# Fitting a minibinder to a nucleotidyltransferase loop

Let's begin with a phenylalanine. It sits in a loop of our target, a nucleotidyltransferase from the Bacteroidota/Chlorobiota group, just past a proline and between two arginines. A helical, 73-residue minibinder meets this mix of greasy and charged surfaces. Every structure and shift in binding here is a computer's prediction, not a laboratory observation.

Here is the target: MKELLQYVCSQLEQHQIPYMISGSVAMSVYTVPRFTRDIDLIVVLQEQDAAVLESIFSRGFYFHRPSVDEEISRSGFFNVIDDSSGYKIDFVLRKQEPFRQIEFERKRRDIVYGIEAWVVSVEDLILSKIIWIQDYQSGQQKVDIEHLIADNELDMNYINEWVNRLNLNTFNLL

And here is the starting binder: MPTPEEVRALIDELLAAVESVDINDPESVRAFYDGFLGLQDLAARSDELLDALQRQMEQAYRNYPELFRLARQ

The predicted pose of the binder on its target:
Amino acid sequence: MKELLQYVCSQLEQHQIPYMISGSVAMSVYTVPRFTRDIDLIVVLQEQDAAVLESIFSRGFYFHRPSVDEEISRSGFFNVIDDSSGYKIDFVLRKQEPFRQIEFERKRRDIVYGIEAWVVSVEDLILSKIIWIQDYQSGQQKVDIEHLIADNELDMNYINEWVNRLNLNTFNLL
Amino acid sequence: MPTPEEVRALIDELLAAVESVDINDPESVRAFYDGFLGLQDLAARSDELLDALQRQMEQAYRNYPELFRLARQ
């Protein structure tokens, strides 16, 4: 994890590609670790960045350039697999929705697995997990939300503003 | 390179390892936490091992919440 994050984050920063760590890896900054083989990165990419990514992942990775080109063009997502560890990096294109733009603007510099990186705020990580459970409730996602609330001082006015703007069911977790 | 059985044995010993941590020494706390996260690298290819690691982490968190708060700084 540490060596992979160090490589990926340093290469993205060197090439001035904006990114933010989210998901289970980001949860480990704020509360009890969520162990995963998936590394979720929110990114802002342009069409010309596909060649840069191909160079970064040219050796020791599964990288499928045609899929990457397609997903950049439609603001989708794609993955890259580190062959040595089996960790999967999920590159998610930042969406145009107001919450996703503000979430990305609010990214923080912090220590993630012993390296300095850009990571989602704790409030926005909670909101993202609440958005995730709207279709059906996951027991694990609820436990994750409870741990994030218990272990952090939160801007509840900010969280409640977005709950209202997005019409979210909080399932009494807040 | 440890075997899956050796990795599982390390995971099963996590709660005992917590008891040897010196909570008044930041380097002892960090070394434990980094060692715990390092088991994820050994378990990364096995859903069974990741689930076992998660269960042990959750139990250690419930039993020693102050330790985990200190480890995050």
């Amino acid at each position: 994890m540490k060596e992979l994050l160090q490589y990926v984050c340093s290469q993205l920063e060197q090439h001035q590609i904006p990114y933010m760590i989210s998901g289970s890896v980001a949860m480990s900054v704020y509360t009890v670790p969520r162990f995963t083989r998936d590394i979720d990165l929110i990114v802002v990419l342009q069409e010309q960045d596909a060649a840069v990514l191909e160079s970064i992942f040219s050796r020791g990775f599964y990288f499928h350039r045609p899929s990457v080109d397609e997903e950049i063009s439609r603001s989708g997502f794609f993955n890259v697999i580190d062959d040595s560890s089996g960790y999967k990096i999920d590159f998610v294109l930042r969406k145009q929705e107001p919450f996703r733009q503000i979430e990305f603007e609010r990214k923080r510099r912090d220590i993630v697995y012993g390296i300095e990186a850009w990571v989602v705020s704790v409030e926005d990580l909670i909101l993202s997990k609440i958005i995730w459970i709207q279709d059906y409730q996951s027991g694990q996602q609820k436990v994750d939300i409870e741990h994030l609330i218990a272990d952090n001082e939160l801007d509840m006015n900010y969280i409640n503003e977005w709950v209202n703007r997005l019409n979210l069911n909080t399932f009494n977790l807040l | 390179m440890p075997t899956p059985e050796e990795v599982r044995a390390l995971i099963d010993e996590l709660l005992a390892a917590v008891e040897s941590v010196d909570i008044n020494d930041p380097e002892s706390v960090r070394a434990f936490y980094d060692g715990f996260l390092g088991l994820q690298d050994l378990a990364a290819r096995s859903d069974e091992l990741l689930d076992a690691l998660q269960r042990q982490m959750e139990q250690a968190y419930r039993n020693y919440p102050e330790l985990f708060r200190l480890a995050r700084q």

Each variant is built on the current lead, our best design so far, and judged against it. Changes always refer to the binder.

## The phenylalanine and the flanking contacts

We start with L53->A, in helix 3, where leucine rests against the target's F35. Predicted affinity is essentially unchanged, so the starting design remains the lead. Alanine still reaches F35, which suggests the extra bulk is dispensable.

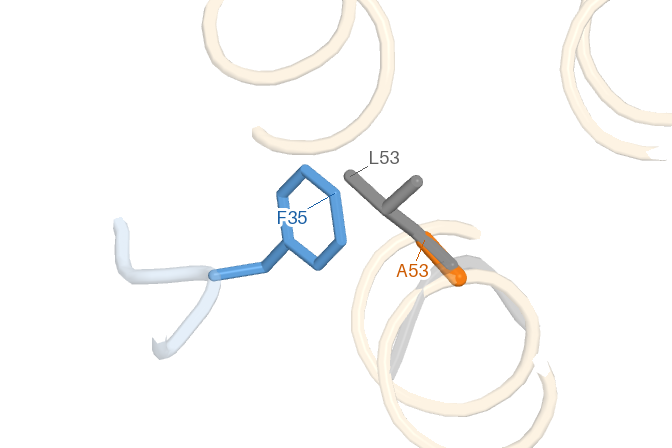
L53->A beside target F35, with the old side chain gray, the new one orange and target residues blue. Dashes in these pictures mark polar contacts in a single prediction; a bond that most other predictions lack is treated as absent in the text.

Next is A44->Y + D47->H + Y61->A. A44 touches target R37 and Y87, D47 forms a salt bridge with R37, and Y61 lies against target V32 and H147 while hydrogen-bonding to D151. The combination is predicted to impair binding. No reliable pose emerges, so crowding and lost polar partners are only possible explanations.

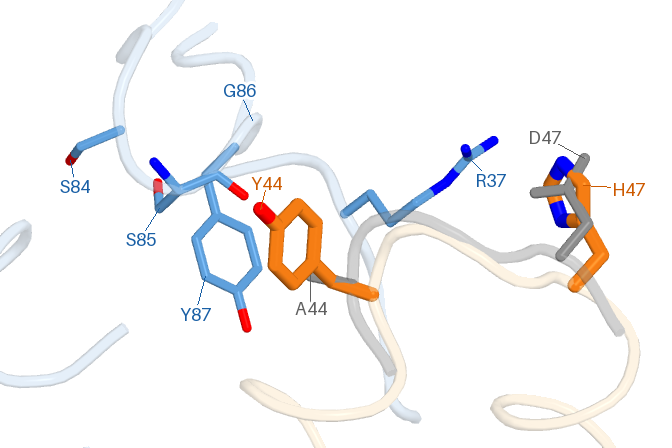
A44->Y + D47->H near target R37 and Y87.

Now take D41->Y + R45->Q + Y61->T. D41 hydrogen-bonds to the target's M1 backbone and Y87, R45 to its D83 and S84 backbone, and Y61 to its D151. Predicted affinity decreases sharply. The binder's placement is again uncertain, and we cannot single out one change.

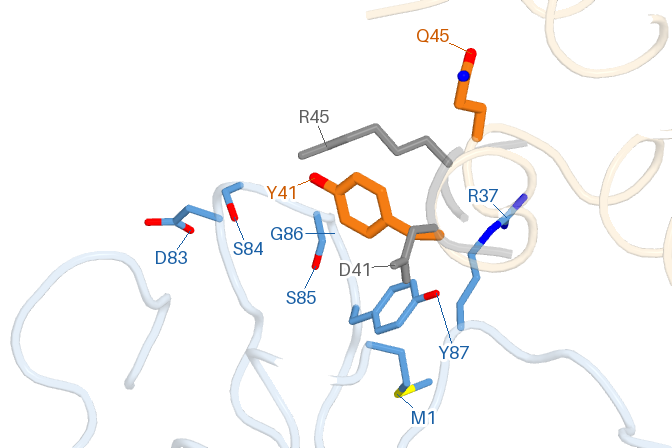
D41->Y + R45->Q near target M1, D83, S84 and Y87.

Q56->R + Y61->H pairs a position lacking any lasting target contact with that same tyrosine. The modelled interaction gets weaker. Histidine keeps target V32 and D151 but loses H147, while arginine finds no stable partner. Either change could be responsible.

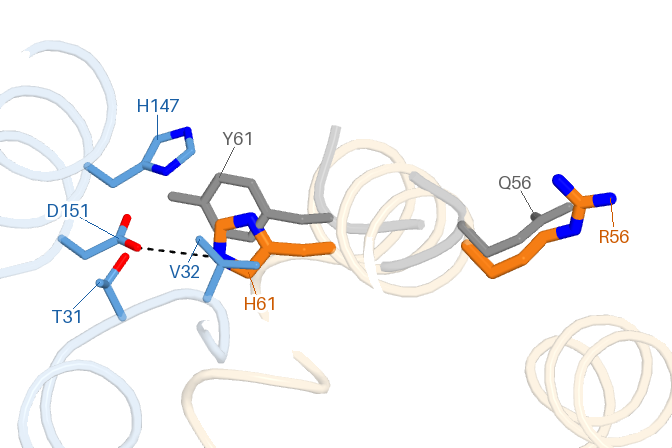
Y61->H + Q56->R, with target V32, H147 and D151.

## Along the loop backbone

Q40->T alters a helix 2 glutamine that leans on target F35 and hydrogen-bonds to the T36 backbone and Y113. This is predicted to diminish binding. Threonine keeps F35 and engages target Y87, but both original hydrogen bonds disappear, probably because it lacks the amide and the reach.

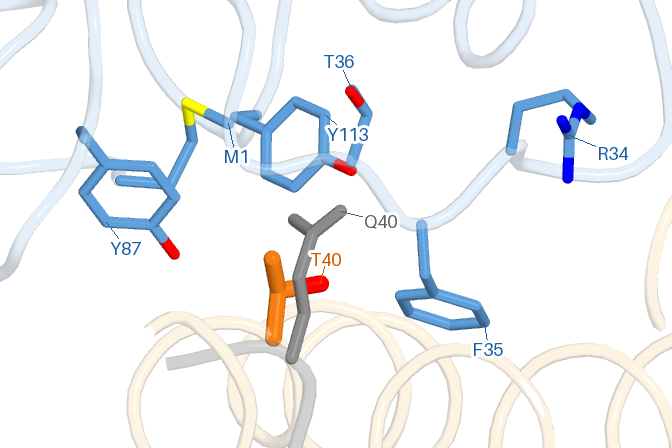
Q40->T among target F35, T36, Y87 and Y113.

In L37->Y + Y61->I, the leucine starts out against target P33, F35 and Y113, and the tyrosine against V32, H147 and D151. Predicted affinity decreases. Position 37 retains only Y113, and position 61 only V32. Poorer loop packing and the missing D151 hydrogen bond may both contribute.

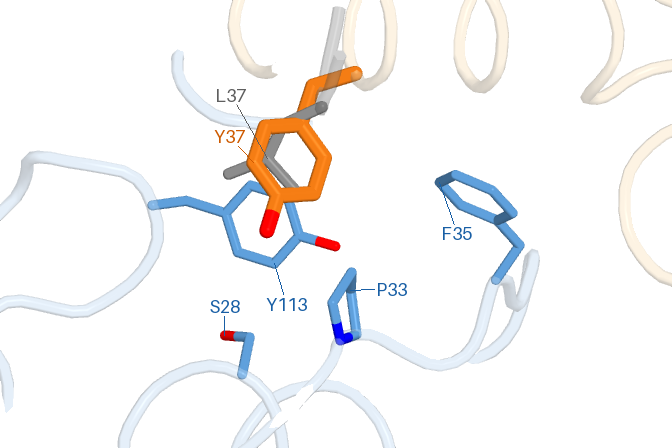
L37->Y near target P33, F35 and Y113.

Consider Q40->N + M57->A. The glutamine bonds to target T36 and Y113, while the helix 3 methionine covers V32, P33 and F35. The pair is predicted to boost binding greatly and becomes the current lead. Asparagine preserves the T36 backbone bond and adds one to target Y87. Alanine touches only F35, while binder F36 gains target P33 and binder L50 gains F35. Perhaps smaller side chains let the loop settle in, though we cannot divide the credit.

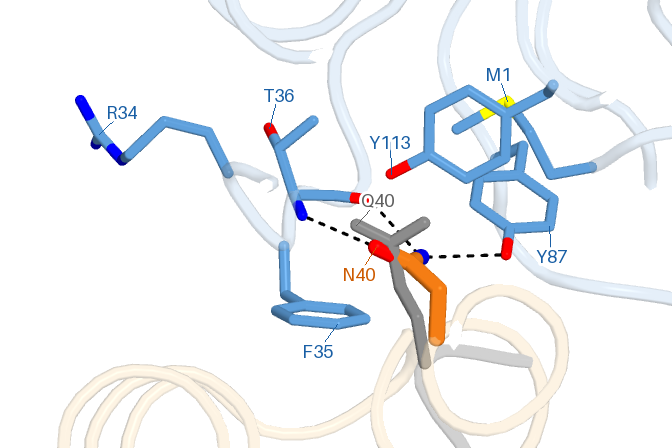
Q40->N among target F35, T36, Y87 and Y113.

## The rim of the site

On that lead we try G35->A + R45->Q + Y61->H. G35 has no persistent target contact, R45 meets target S84 and S85, and Y61 meets T31, V32 and D151. The modelled interaction gets stronger, and all three changes carry forward. Histidine holds V32 and D151, glutamine only grazes target R37, and binder R72 recovers a salt bridge to D151. Alanine has no steady partner but may stabilize helix 2. Both other changes appeared in variants that ranked lower, so their companions or the background evidently matter.

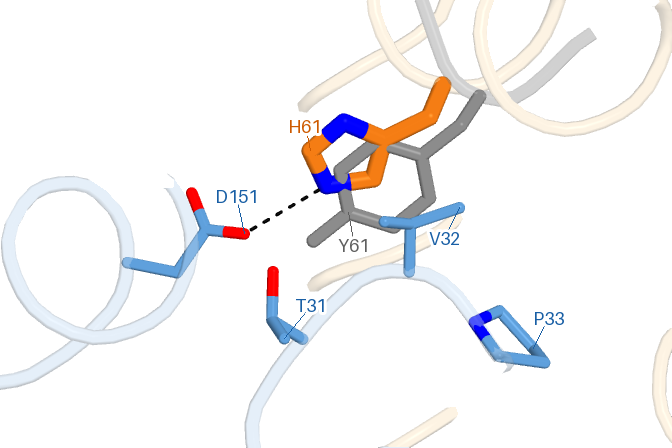
Y61->H beside target T31, V32 and D151.

A44->V + L53->V puts valine where alanine meets target R37 and Y87, and where leucine meets F35. Predicted affinity holds about level, and the lead stays. Those contacts all persist, suggesting some freedom in size.

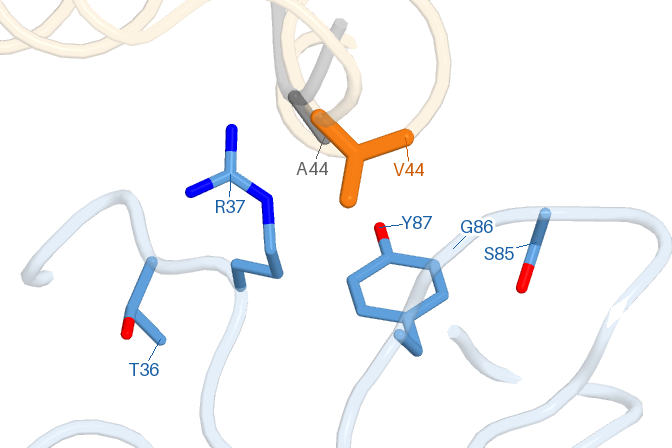
A44->V near target R37 and Y87.

## The middle of the loop

Next comes F36->D + S46->L + L53->V. F36 covers target P33 and F35, loop residue S46 brushes R37, and L53 touches F35. The modelled interaction gets much weaker, with no trustworthy pose. Since valine at 53 was tolerated earlier, a charge against the nonpolar patch is a plausible cause, although S46->L may contribute.

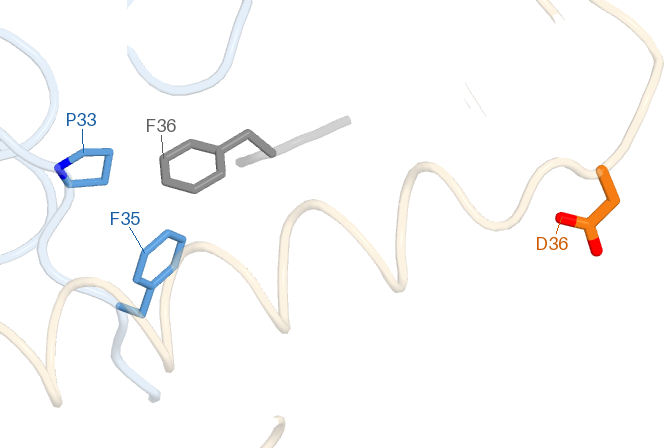
F36->D near target P33 and F35, with the variant overlaid on the earlier design's pose.

N40->M replaces the asparagine that touches target F35 and hydrogen-bonds to T36, Y87 and Y113. Predicted affinity decreases steeply. Methionine lies against target M1, F35 and Y113 but makes none of those bonds. As with threonine, packing seems a poor substitute for an amide bonded to the T36 backbone.

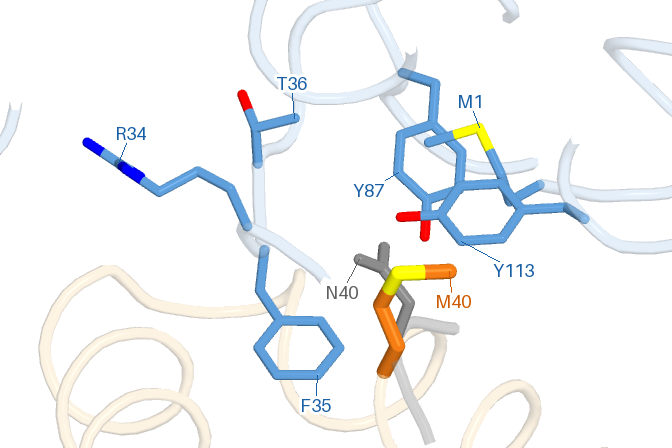
N40->M among target M1, F35, T36, Y87 and Y113.

With F36->K + D47->I + L53->W, we alter two residues touching target F35 and the salt bridge to R37. This is predicted to impair binding severely. The pose is unresolved, so a buried charge, a lost ion pair and an oversized ring all remain suspects.

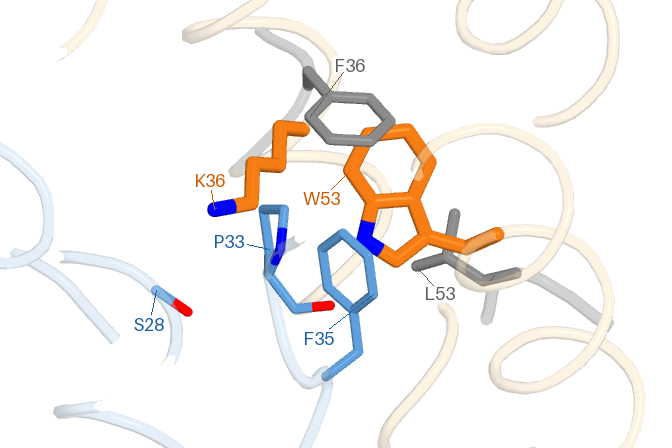
F36->K + L53->W near target P33 and F35, with the variant overlaid on the earlier design's pose.

L37->F + S46->R changes the leucine on target P33 and Y113 and the serine skimming R37. Here predicted affinity decreases markedly. Without a dependable pose we can only speculate: the ring may fit badly, or the new arginine may repel the target's.

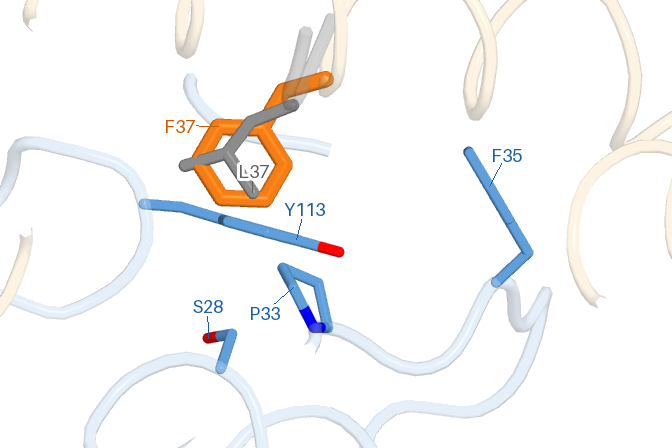
L37->F near target P33, F35 and Y113.

F36->M, on its own, replaces the ring lying on target P33 and F35. It is predicted to improve binding, and becomes the current lead. Methionine keeps both partners, and binder E58 gains target H147. A flexible, nonpolar chain may follow this surface better, though the contacts alone don't establish why.

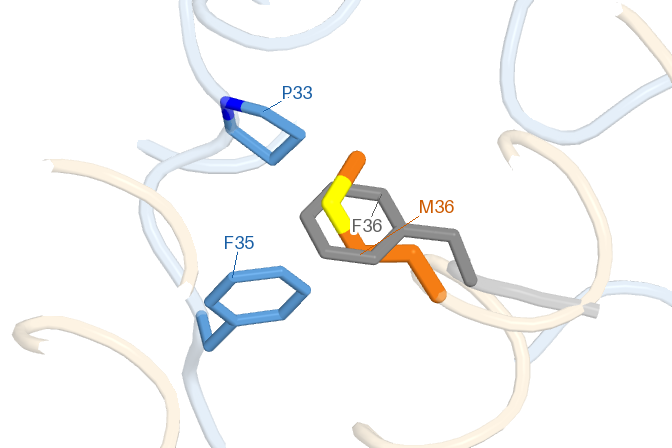
F36->M against target P33 and F35.

Turn to Q54->K in helix 3. Glutamine lies along target R34 and hydrogen-bonds to the backbone of P33 and F35. The change is predicted to diminish binding drastically. Lysine gives up all of this for a bond to target Q140. An amide can both donate and accept hydrogen bonds, whereas lysine only donates, and its charge probably sits poorly near R34.

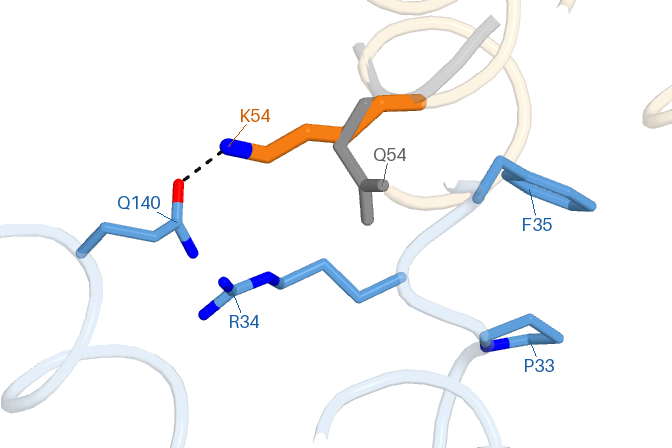
Q54->K with target P33, R34, F35 and Q140.

L37->A trims the leucine touching target P33 and Y113. The modelled interaction gets far weaker. Alanine reaches only Y113, binder M36 loses target F35, and binder Q54 loses its bond to P33. Leucine appears to help seat the loop for its neighbours.

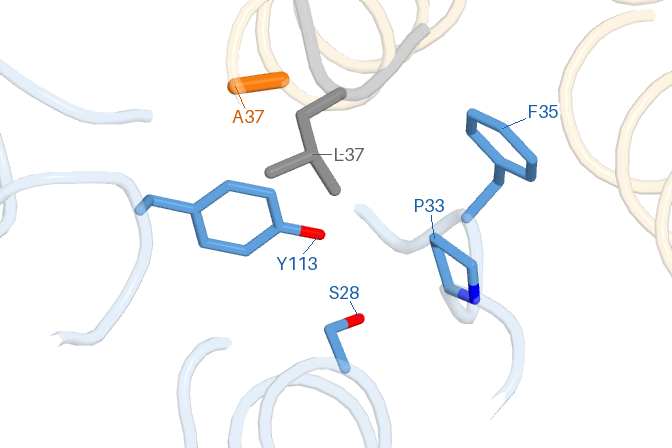
L37->A near target P33, F35 and Y113.

## The outer contacts

Y33->F + D41->E + R72->D spans the site. Y33 touches target P33, and D41 bonds to M1 and Y87. R72, in helix 4, meets target Y30 and T31 and pairs with D151. Predicted affinity decreases substantially. Positions 33 and 72 lose steady contact, and the glutamate comes close to the target's like-charged E3. Electrostatics may explain much of this, but no change is isolated.

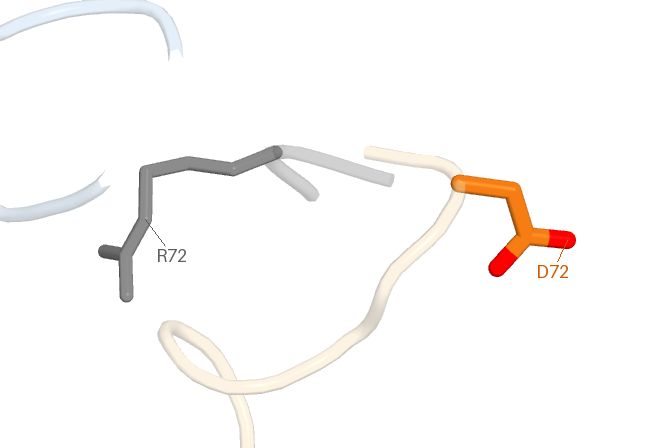
R72->D, with the old binder overlaid on the new pose and no target residue near enough to draw.

## What the target asks for

The best design overall carries G35->A + F36->M + Q40->N + R45->Q + M57->A + Y61->H. It has a confidently modelled interface and is predicted to bind far better than the start.

Its sequence is: MPTPEEVRALIDELLAAVESVDINDPESVRAFYDAMLGLNDLAAQSDELLDALQRQAEQAHRNYPELFRLARQ

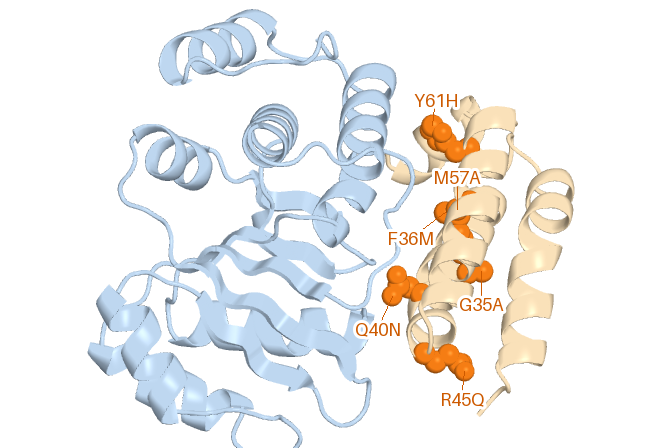
The whole final complex, target pale blue and binder pale orange, with side chains that differ from the start as orange spheres.

The predictions favor nonpolar side chains of moderate size around target P33 and F35: methionine at binder position 36 and leucine at 37. Position 53 tolerates smaller residues, and alanine at 57 works in partnership with N40. They also favor amides at 40 and 54, where binder asparagine and glutamine hydrogen-bond to the loop's backbone.

Around that core, the favored design pairs binder D47 with target R37, E58 with R34, H61 and R72 with D151, and D41 with M1 and Y87, though none of these is tested alone. The clearest things to avoid are losing either amide and shrinking L37 to alanine. Charges at 36, aromatic rings at 37 and charge reversal at 72 also look unfavorable, but that evidence comes only from combined changes.